Student: The target is a SWIM zinc finger family protein from Plasticicumulans sp.

Target sequence: MSETLETLLTPMTLVRSTDRATLQRAQPYAEGDAITWLTVEPQRLEARVQGSRPQPYVVEFAVRNDELRRRCNCPMGNEGGFCKHLAAVALAWLAGRAAAGLTEGELPTIRRHLQSLPAAELVELLMQHAVEDQALRARLLR

Starting minibinder: VSAKEKRKLLIKLITKLIYAFSDEFDFSEFFFDEGDGGDGKSERNRKRREEMWAEFEKKLQYLIKMLAKLIRAA

Predicted complex (target, then binder):
Amino acid sequence: MSETLETLLTPMTLVRSTDRATLQRAQPYAEGDAITWLTVEPQRLEARVQGSRPQPYVVEFAVRNDELRRRCNCPMGNEGGFCKHLAAVALAWLAGRAAAGLTEGELPTIRRHLQSLPAAELVELLMQHAVEDQALRARLLR
Amino acid sequence: VSAKEKRKLLIKLITKLIYAFSDEFDFSEFFFDEGDGGDGKSERNRKRREEMWAEFEKKLQYLIKMLAKLIRAA
Repeated sequence: MSETLETLLTPMTLVRSTDRATLQRAQPYAEGDAITWLTVEPQRLEARVQGSRPQPYVVEFAVRNDELRRRCNCPMGNEGGFCKHLAAVALAWLAGRAAAGLTEGELPTIRRHLQSLPAAELVELLMQHAVEDQALRARLLR
Repeated sequence: VSAKEKRKLLIKLITKLIYAFSDEFDFSEFFFDEGDGGDGKSERNRKRREEMWAEFEKKLQYLIKMLAKLIRAA
């Protein structure tokens, strides 16, 4: 399969699938501790979402035949709707993906590369970024 | 600021961004299929919608990535 959750479960998926009212209801679930991640893989995720009843709801997003499939066993989800539990899991997942774009795993590689450069190249790199980065300029001008 | 608080803020901002884009850019309700077997016209309208969605998605993903960067730096 060439498609993954990263390619199919996007911010636009939420724009196309839901509305403001549902997103507003989903937000506290995504922000809080209601979600328990059970499986997170490139083509599938599964989570539990604590709702109003004692048994949490089951939420799944999966890629099948290059199409995004989603499921929740709450009443709206059983009717095929894009419920607040689906929206909450999607929001939480998207936030995690956005944060992961600047991961600590990349920093050691970047450090090693910078350490290998001659001083003149380091100066040029700093100048290129200083043009667009006010915080860096302020630091350099101290 | 804790990682939990940063995550919470990021989710809040992503949610608001999606609201804003949904409100400003609702094409699906105004682009009913106009062609009754319009093989060329229906295809052109579908391609226009796909191009608009692709550009919209690029902007939305870019903004979300920038928000995550700003929040991490704070």

Tutor: All structures and binding effects here are computed estimates that still need experimental testing.

Student: I can only afford variants that improve binding. Does the first trial, binder lysine 69 to leucine with arginine 72 to threonine, qualify?

Tutor: It doesn't; predicted binding is about flat. Both original helix 2 residues rest against target Leu102. Leu69 meets target Leu107 and Ile110 instead, Thr72 makes no lasting contact, and binder Lys65 gains a salt bridge to target Glu106. Gains and losses may cancel, and the starting design remains the running best.

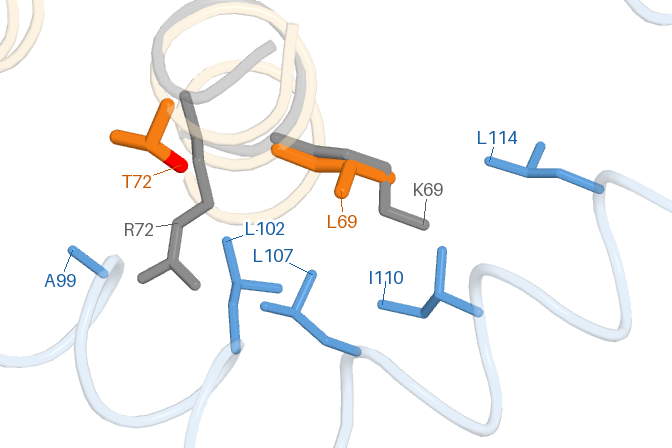
Lysine 69 to leucine and arginine 72 to threonine near target Leu102, Leu107 and Ile110, with old side chains gray, new ones orange and target residues blue. Dashes in these pictures mark polar contacts in a single prediction; the text goes by what most predictions agree on, which may be fewer bonds.

Student: Will the target be bound less tightly after isoleucine 11 to valine and leucine 60 to proline?

Tutor: Yes, less tightly, by prediction, and with no reliable pose. Ile11, in helix 1, nestles against target Ala30, Glu31 and Ala95, while Leu60, in helix 2, meets target Pro11. Valine has less reach and proline disrupts helices, so either could be responsible.

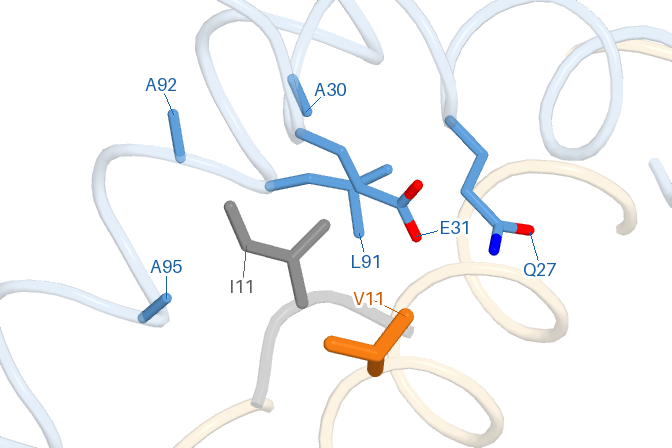
Isoleucine 11 to valine on the earlier pose, near target Ala30, Glu31 and Ala95.

Student: Before I order isoleucine 18 to leucine with aspartate 23 to alanine, does the pair hurt binding?

Tutor: No, it is predicted to help, and becomes the running best. In helix 1, Leu18 keeps target Leu14 and Val15 and trades target Leu23 for Pro11. Ala23 gives up a salt bridge to target Arg20, and binder Tyr19 leaves target Leu23, but binder Phe25 settles onto target Met12, Val15 and Arg16. Better hydrophobic packing may outweigh the lost charge pair, though neither substitution can be credited alone.

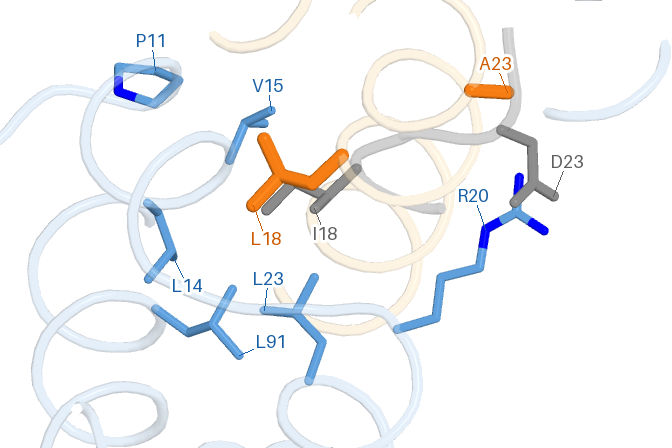
Isoleucine 18 to leucine and aspartate 23 to alanine, near target Pro11, Leu14, Val15 and Arg20.

Student: Does leucine 13 to isoleucine with leucine 60 to lysine earn a place in my budget?

Tutor: It doesn't; predicted binding drops sharply, with no dependable pose. Leu13 has no stable target contact, but Leu60 now covers target Pro11 and Met12. That nonpolar patch probably suits leucine better than either lysine or proline.

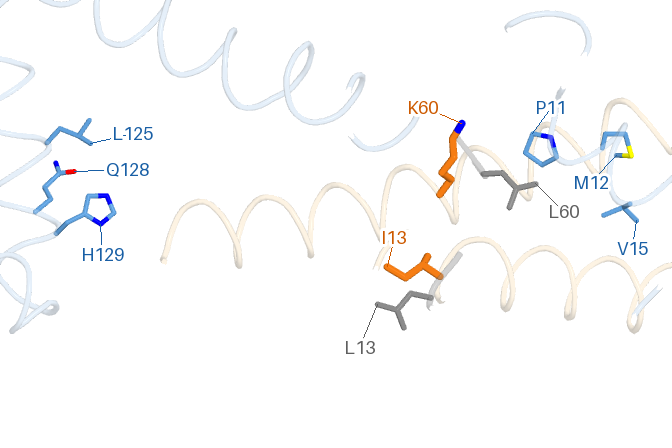
Leucine 60 to lysine and leucine 13 to isoleucine, with target Pro11, Met12 and Leu125.

Student: Is the grip looser after lysine 12 to tryptophan and lysine 16 to glutamine?

Tutor: Yes, much looser in the prediction, and the placement is uncertain. In helix 1, Lys12 only grazes target Gln27 and Glu31, and Lys16 has no consistent partner. Such sparse contacts don't explain the loss.

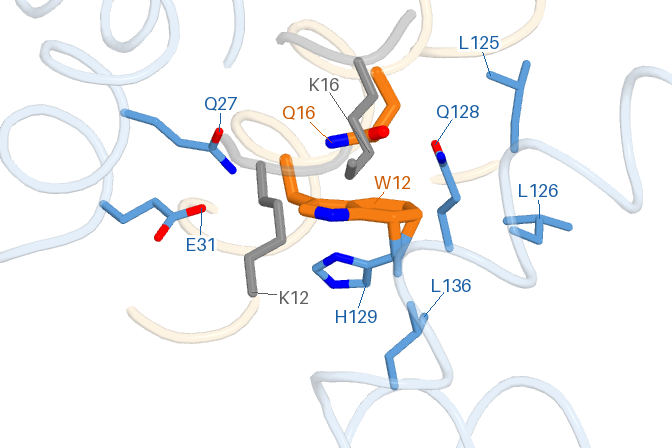
Lysine 12 to tryptophan and lysine 16 to glutamine, with target Gln27, Glu31 and Gln128.

Student: Before lysine 16 to arginine and leucine 70 to asparagine go on my order sheet, do they hurt?

Tutor: Yes, predicted binding suffers badly, with no trustworthy pose. Neither original residue holds the target steadily. Arginine keeps the charge, while asparagine is polar and a poor helix former, so a weakened helix 2 is one possibility.

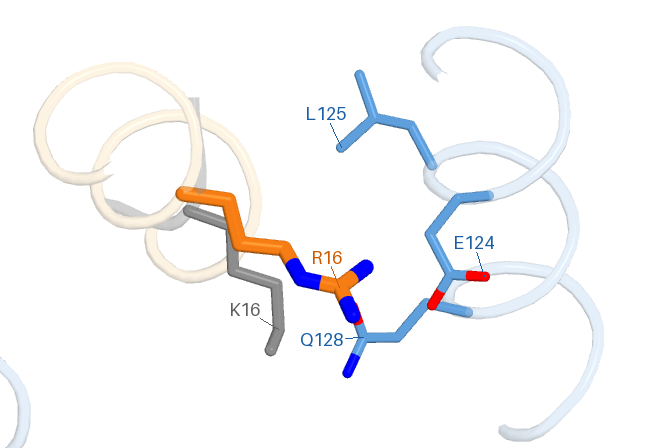
Lysine 16 to arginine on the earlier pose, near target Glu124, Leu125 and Gln128.

Student: Is phenylalanine 25 to tryptophan with alanine 74 to proline worth funding?

Tutor: No; computed binding falls steeply, and no clear pose emerges. Phe25 lies against target Met12, Val15 and Arg16, where a larger ring may not fit. Terminal Ala74 merely brushes target His129 and Asp133, though proline could contribute too.

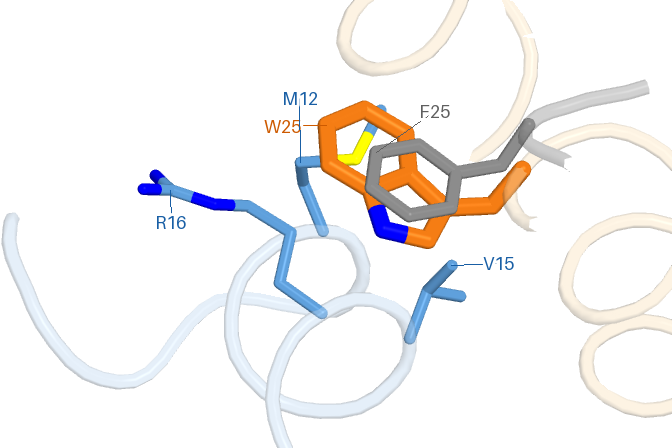
Phenylalanine 25 to tryptophan, beside target Met12, Val15 and Arg16.

Student: Will lysine 8 to alanine and glutamate 57 to glutamine weaken the hold?

Tutor: Yes, the modelled hold is far weaker and the pose unreliable. Lys8, in helix 1, leans on target Glu31. Glu57, in helix 2, hydrogen bonds to target Thr10 and the backbone of target Met12. Alanine loses lysine's reach and charge, and neutral glutamine may accept those bonds less well.

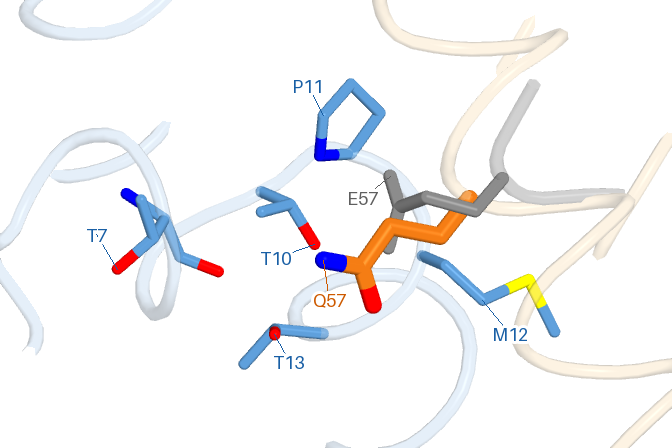
Glutamate 57 to glutamine on the earlier pose, near target Thr10, Pro11 and Met12.

Student: If I order leucine 17 to histidine with leucine 63 to phenylalanine, does binding suffer?

Tutor: Yes, heavily, the prediction says, and it gives no firm pose. Neither leucine has a persistent target contact. Rings at these positions might disturb how the binder's helices fit together.

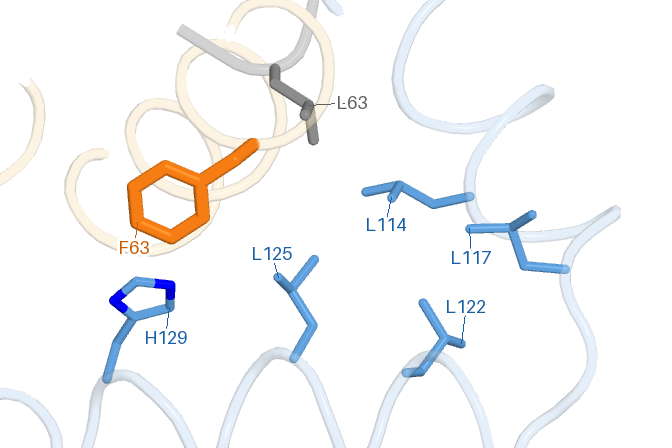
Leucine 63 to phenylalanine, near target Leu114, Leu117 and Leu122.

Student: Does aspartate 39 to glycine with lysine 59 to arginine qualify for my budget?

Tutor: It doesn't; predicted binding goes down. Neither helix 2 position engages the target steadily, before or after. Binder Arg72 gains target Leu102, while binder Phe25 loses target Arg16. Glycine may loosen the helix, an indirect effect at most.

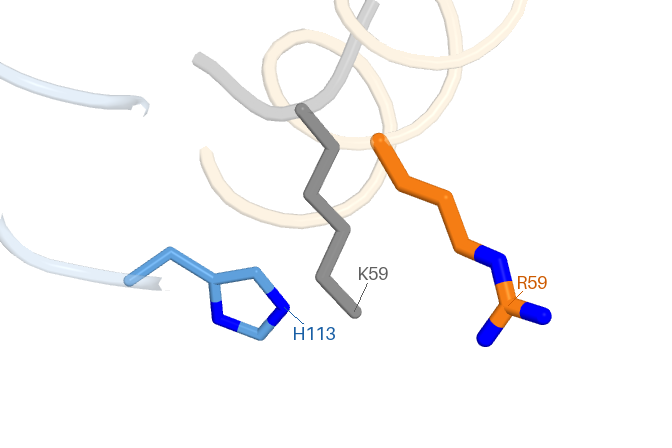
Lysine 59 to arginine, near target His113.

Student: Is the target held less tightly after leucine 13 to phenylalanine and leucine 18 to asparagine?

Tutor: Yes, far less tightly by prediction, with no convincing pose. Leu18 sits against target Pro11, Leu14 and Val15, which offer a polar amide little. Both variants replacing Leu13 also fare poorly, so that position may matter despite lacking a regular partner.

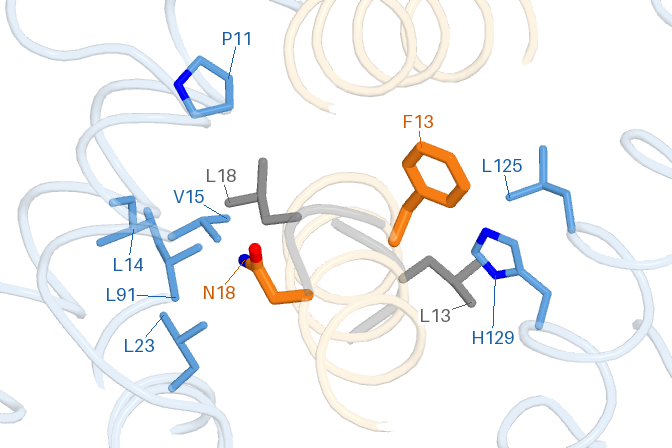
Leucine 18 to asparagine and leucine 13 to phenylalanine, with target Pro11, Leu14, Val15 and Leu125.

Student: Before ordering, should I expect harm from leucine 9 to glutamine and arginine 72 to lysine?

Tutor: Yes, a large predicted loss, with the pose in doubt. Leu9, in helix 1, has no sustained target contact, and Arg72 just skims target Ala99. The earlier variant with Thr72 is neutral, which casts some suspicion on Gln9, but the contacts offer no explanation.

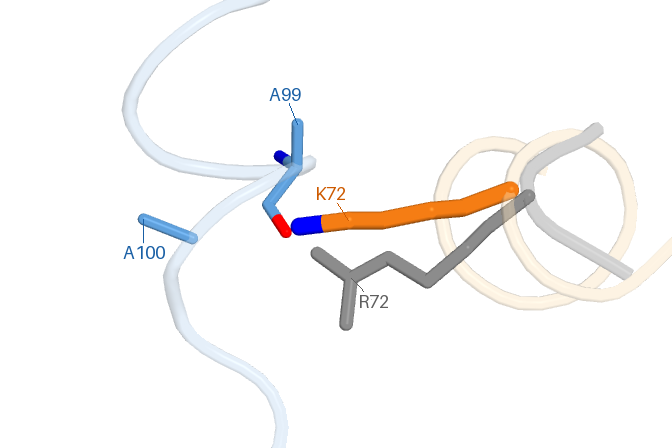
Arginine 72 to lysine on the earlier pose, near target Ala99 and Ala100.

Student: Should my budget cover lysine 16 to aspartate with glutamine 61 to glutamate?

Tutor: No; computed binding is much lower, without a settled pose. Gln61, in helix 2, touches target Pro11, where a charge may be unwelcome. Every variant replacing Lys16 does badly, but each carries another substitution, so its role stays unresolved.

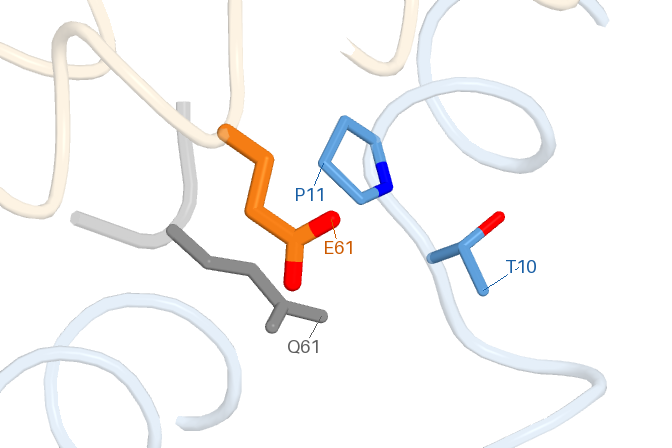
Glutamine 61 to glutamate, beside target Thr10 and Pro11.

Student: Does binding slacken after arginine 7 to isoleucine and lysine 12 to glutamate?

Tutor: Yes, greatly in the model, which cannot place the binder reliably. Arg7, in helix 1, hydrogen bonds to the backbone of target Ala30 and Glu31, as isoleucine's side chain cannot. Like tryptophan, glutamate also removes Lys12's positive charge near target Glu31, which may add to the loss.

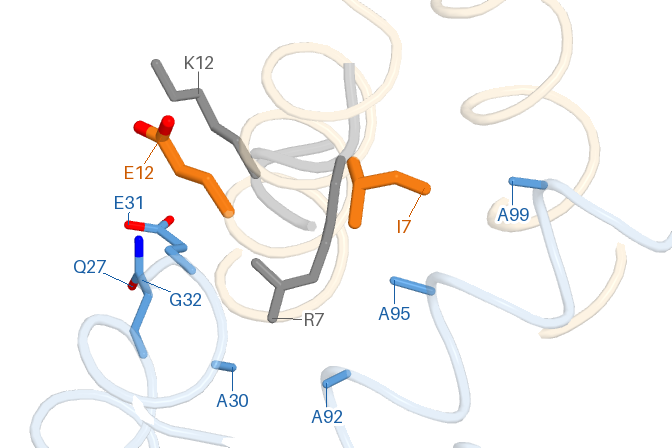
Arginine 7 to isoleucine and lysine 12 to glutamate, near target Gln27, Ala30 and Glu31.

Student: Before I list serine 22 to valine with alanine 74 to leucine, do they hurt binding?

Tutor: No, they are predicted to help greatly, giving a new running best. Ser22, in helix 1, scarcely reaches target Val15 and Arg20, whereas Val22 packs against both and target Asp19. Leu74 has no lasting contact. Binder Arg72 picks up target Leu102, and binder Leu18 loses target Pro11. Valine filling a gap seems the likeliest cause, though it isn't tested alone.

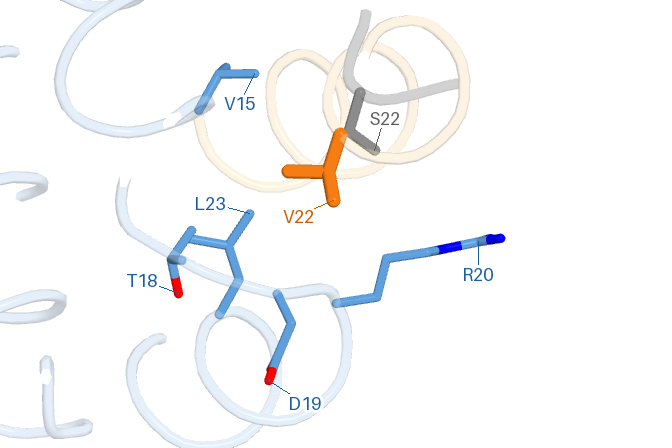
Serine 22 to valine, beside target Val15, Asp19 and Arg20.

Student: Does tyrosine 19 to lysine with phenylalanine 56 to methionine merit the expense?

Tutor: It does; predicted binding goes up, and this becomes the running best. Tyr19 touches target Arg20 and Gln24, hydrogen bonding to the former. Lys19 lies along target Arg20 and Leu23 and hydrogen bonds to target Gln24. Met56, in helix 2, keeps phenylalanine's contact with target Met12. Binder Thr15 gains target Leu23, and binder Leu18 swaps target Val15 for Pro11. Flexible chains may fit better than rings at either position.

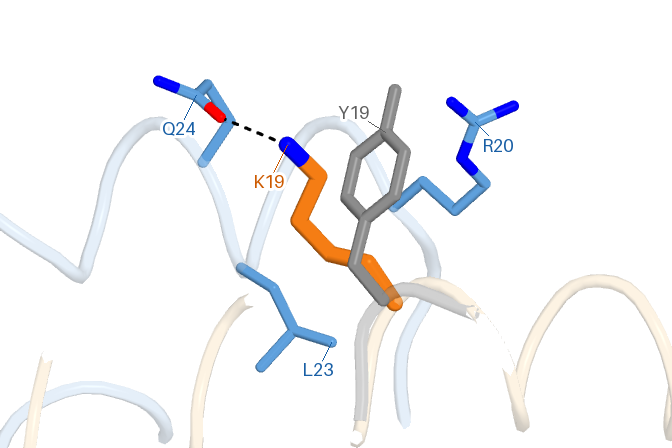
Tyrosine 19 to lysine, beside target Arg20, Leu23 and Gln24.

Student: Will the target be bound less tightly after leucine 18 to glutamate and phenylalanine 25 to tyrosine?

Tutor: Yes, far less tightly by prediction, with no credible pose. Leu18 contacts target Pro11 and Leu14, and glutamate, like asparagine, probably suits that greasy site poorly. Tyrosine, like tryptophan, adds bulk and a polar group where Phe25 meets target Met12, Val15 and Arg16.

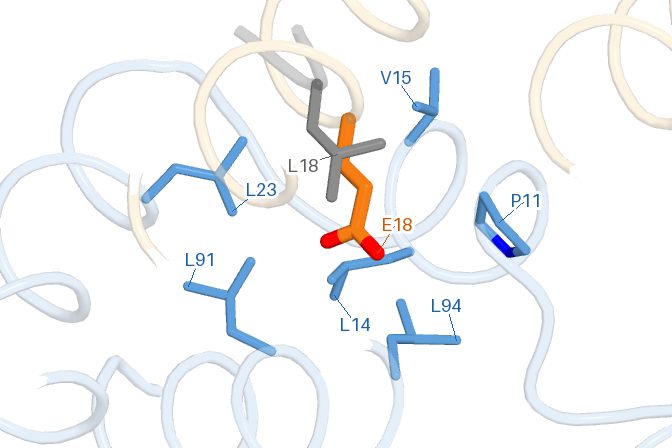
Leucine 18 to glutamate on the earlier pose, near target Pro11, Leu14 and Val15.

Student: Which design comes out best overall?

Tutor: The one carrying Leu18, Lys19, Val22, Ala23, Met56 and Leu74. It is predicted to bind far better than the start, with a confidently modelled interface.

Final sequence: VSAKEKRKLLIKLITKLLKAFVAEFDFSEFFFDEGDGGDGKSERNRKRREEMWAEMEKKLQYLIKMLAKLIRAL

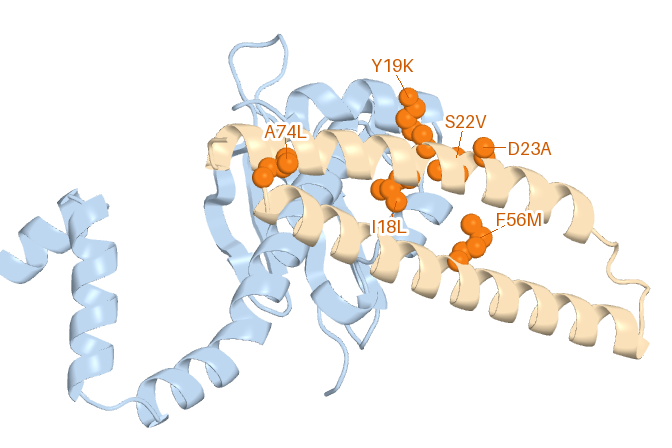
The final complex, with the target pale blue, the binder pale orange and side chains differing from the start as orange spheres.

Student: What does this target want from a binder?

Tutor: The predictions favor nonpolar cover for target Pro11, Met12, Leu14 and Val15, supplied by binder Leu18, Phe21, Val22, Phe25, Trp53, Met56, Leu60 and Ile64. Binder Leu10, Ile11 and Ile14 add hydrophobic packing at target Ala95, and the end of helix 2 rests on target Leu102.

Around these, they favor polar side chains with specific partners: binder Lys4 with target Asp33, Arg7 with the target backbone at Ala30 and Glu31, Lys19 with target Gln24, Glu57 with target Thr10 and Met12, and Arg72 with target Glu106. The starting salt bridge to target Arg20 appears dispensable.

They disfavor polar residues at binder positions 18 and 60, larger rings at 25, and proline or glycine within helices. They also suggest caution with binder leucines and lysines that hardly meet the target. Since every trial pairs substitutions, each single-position preference remains an inference.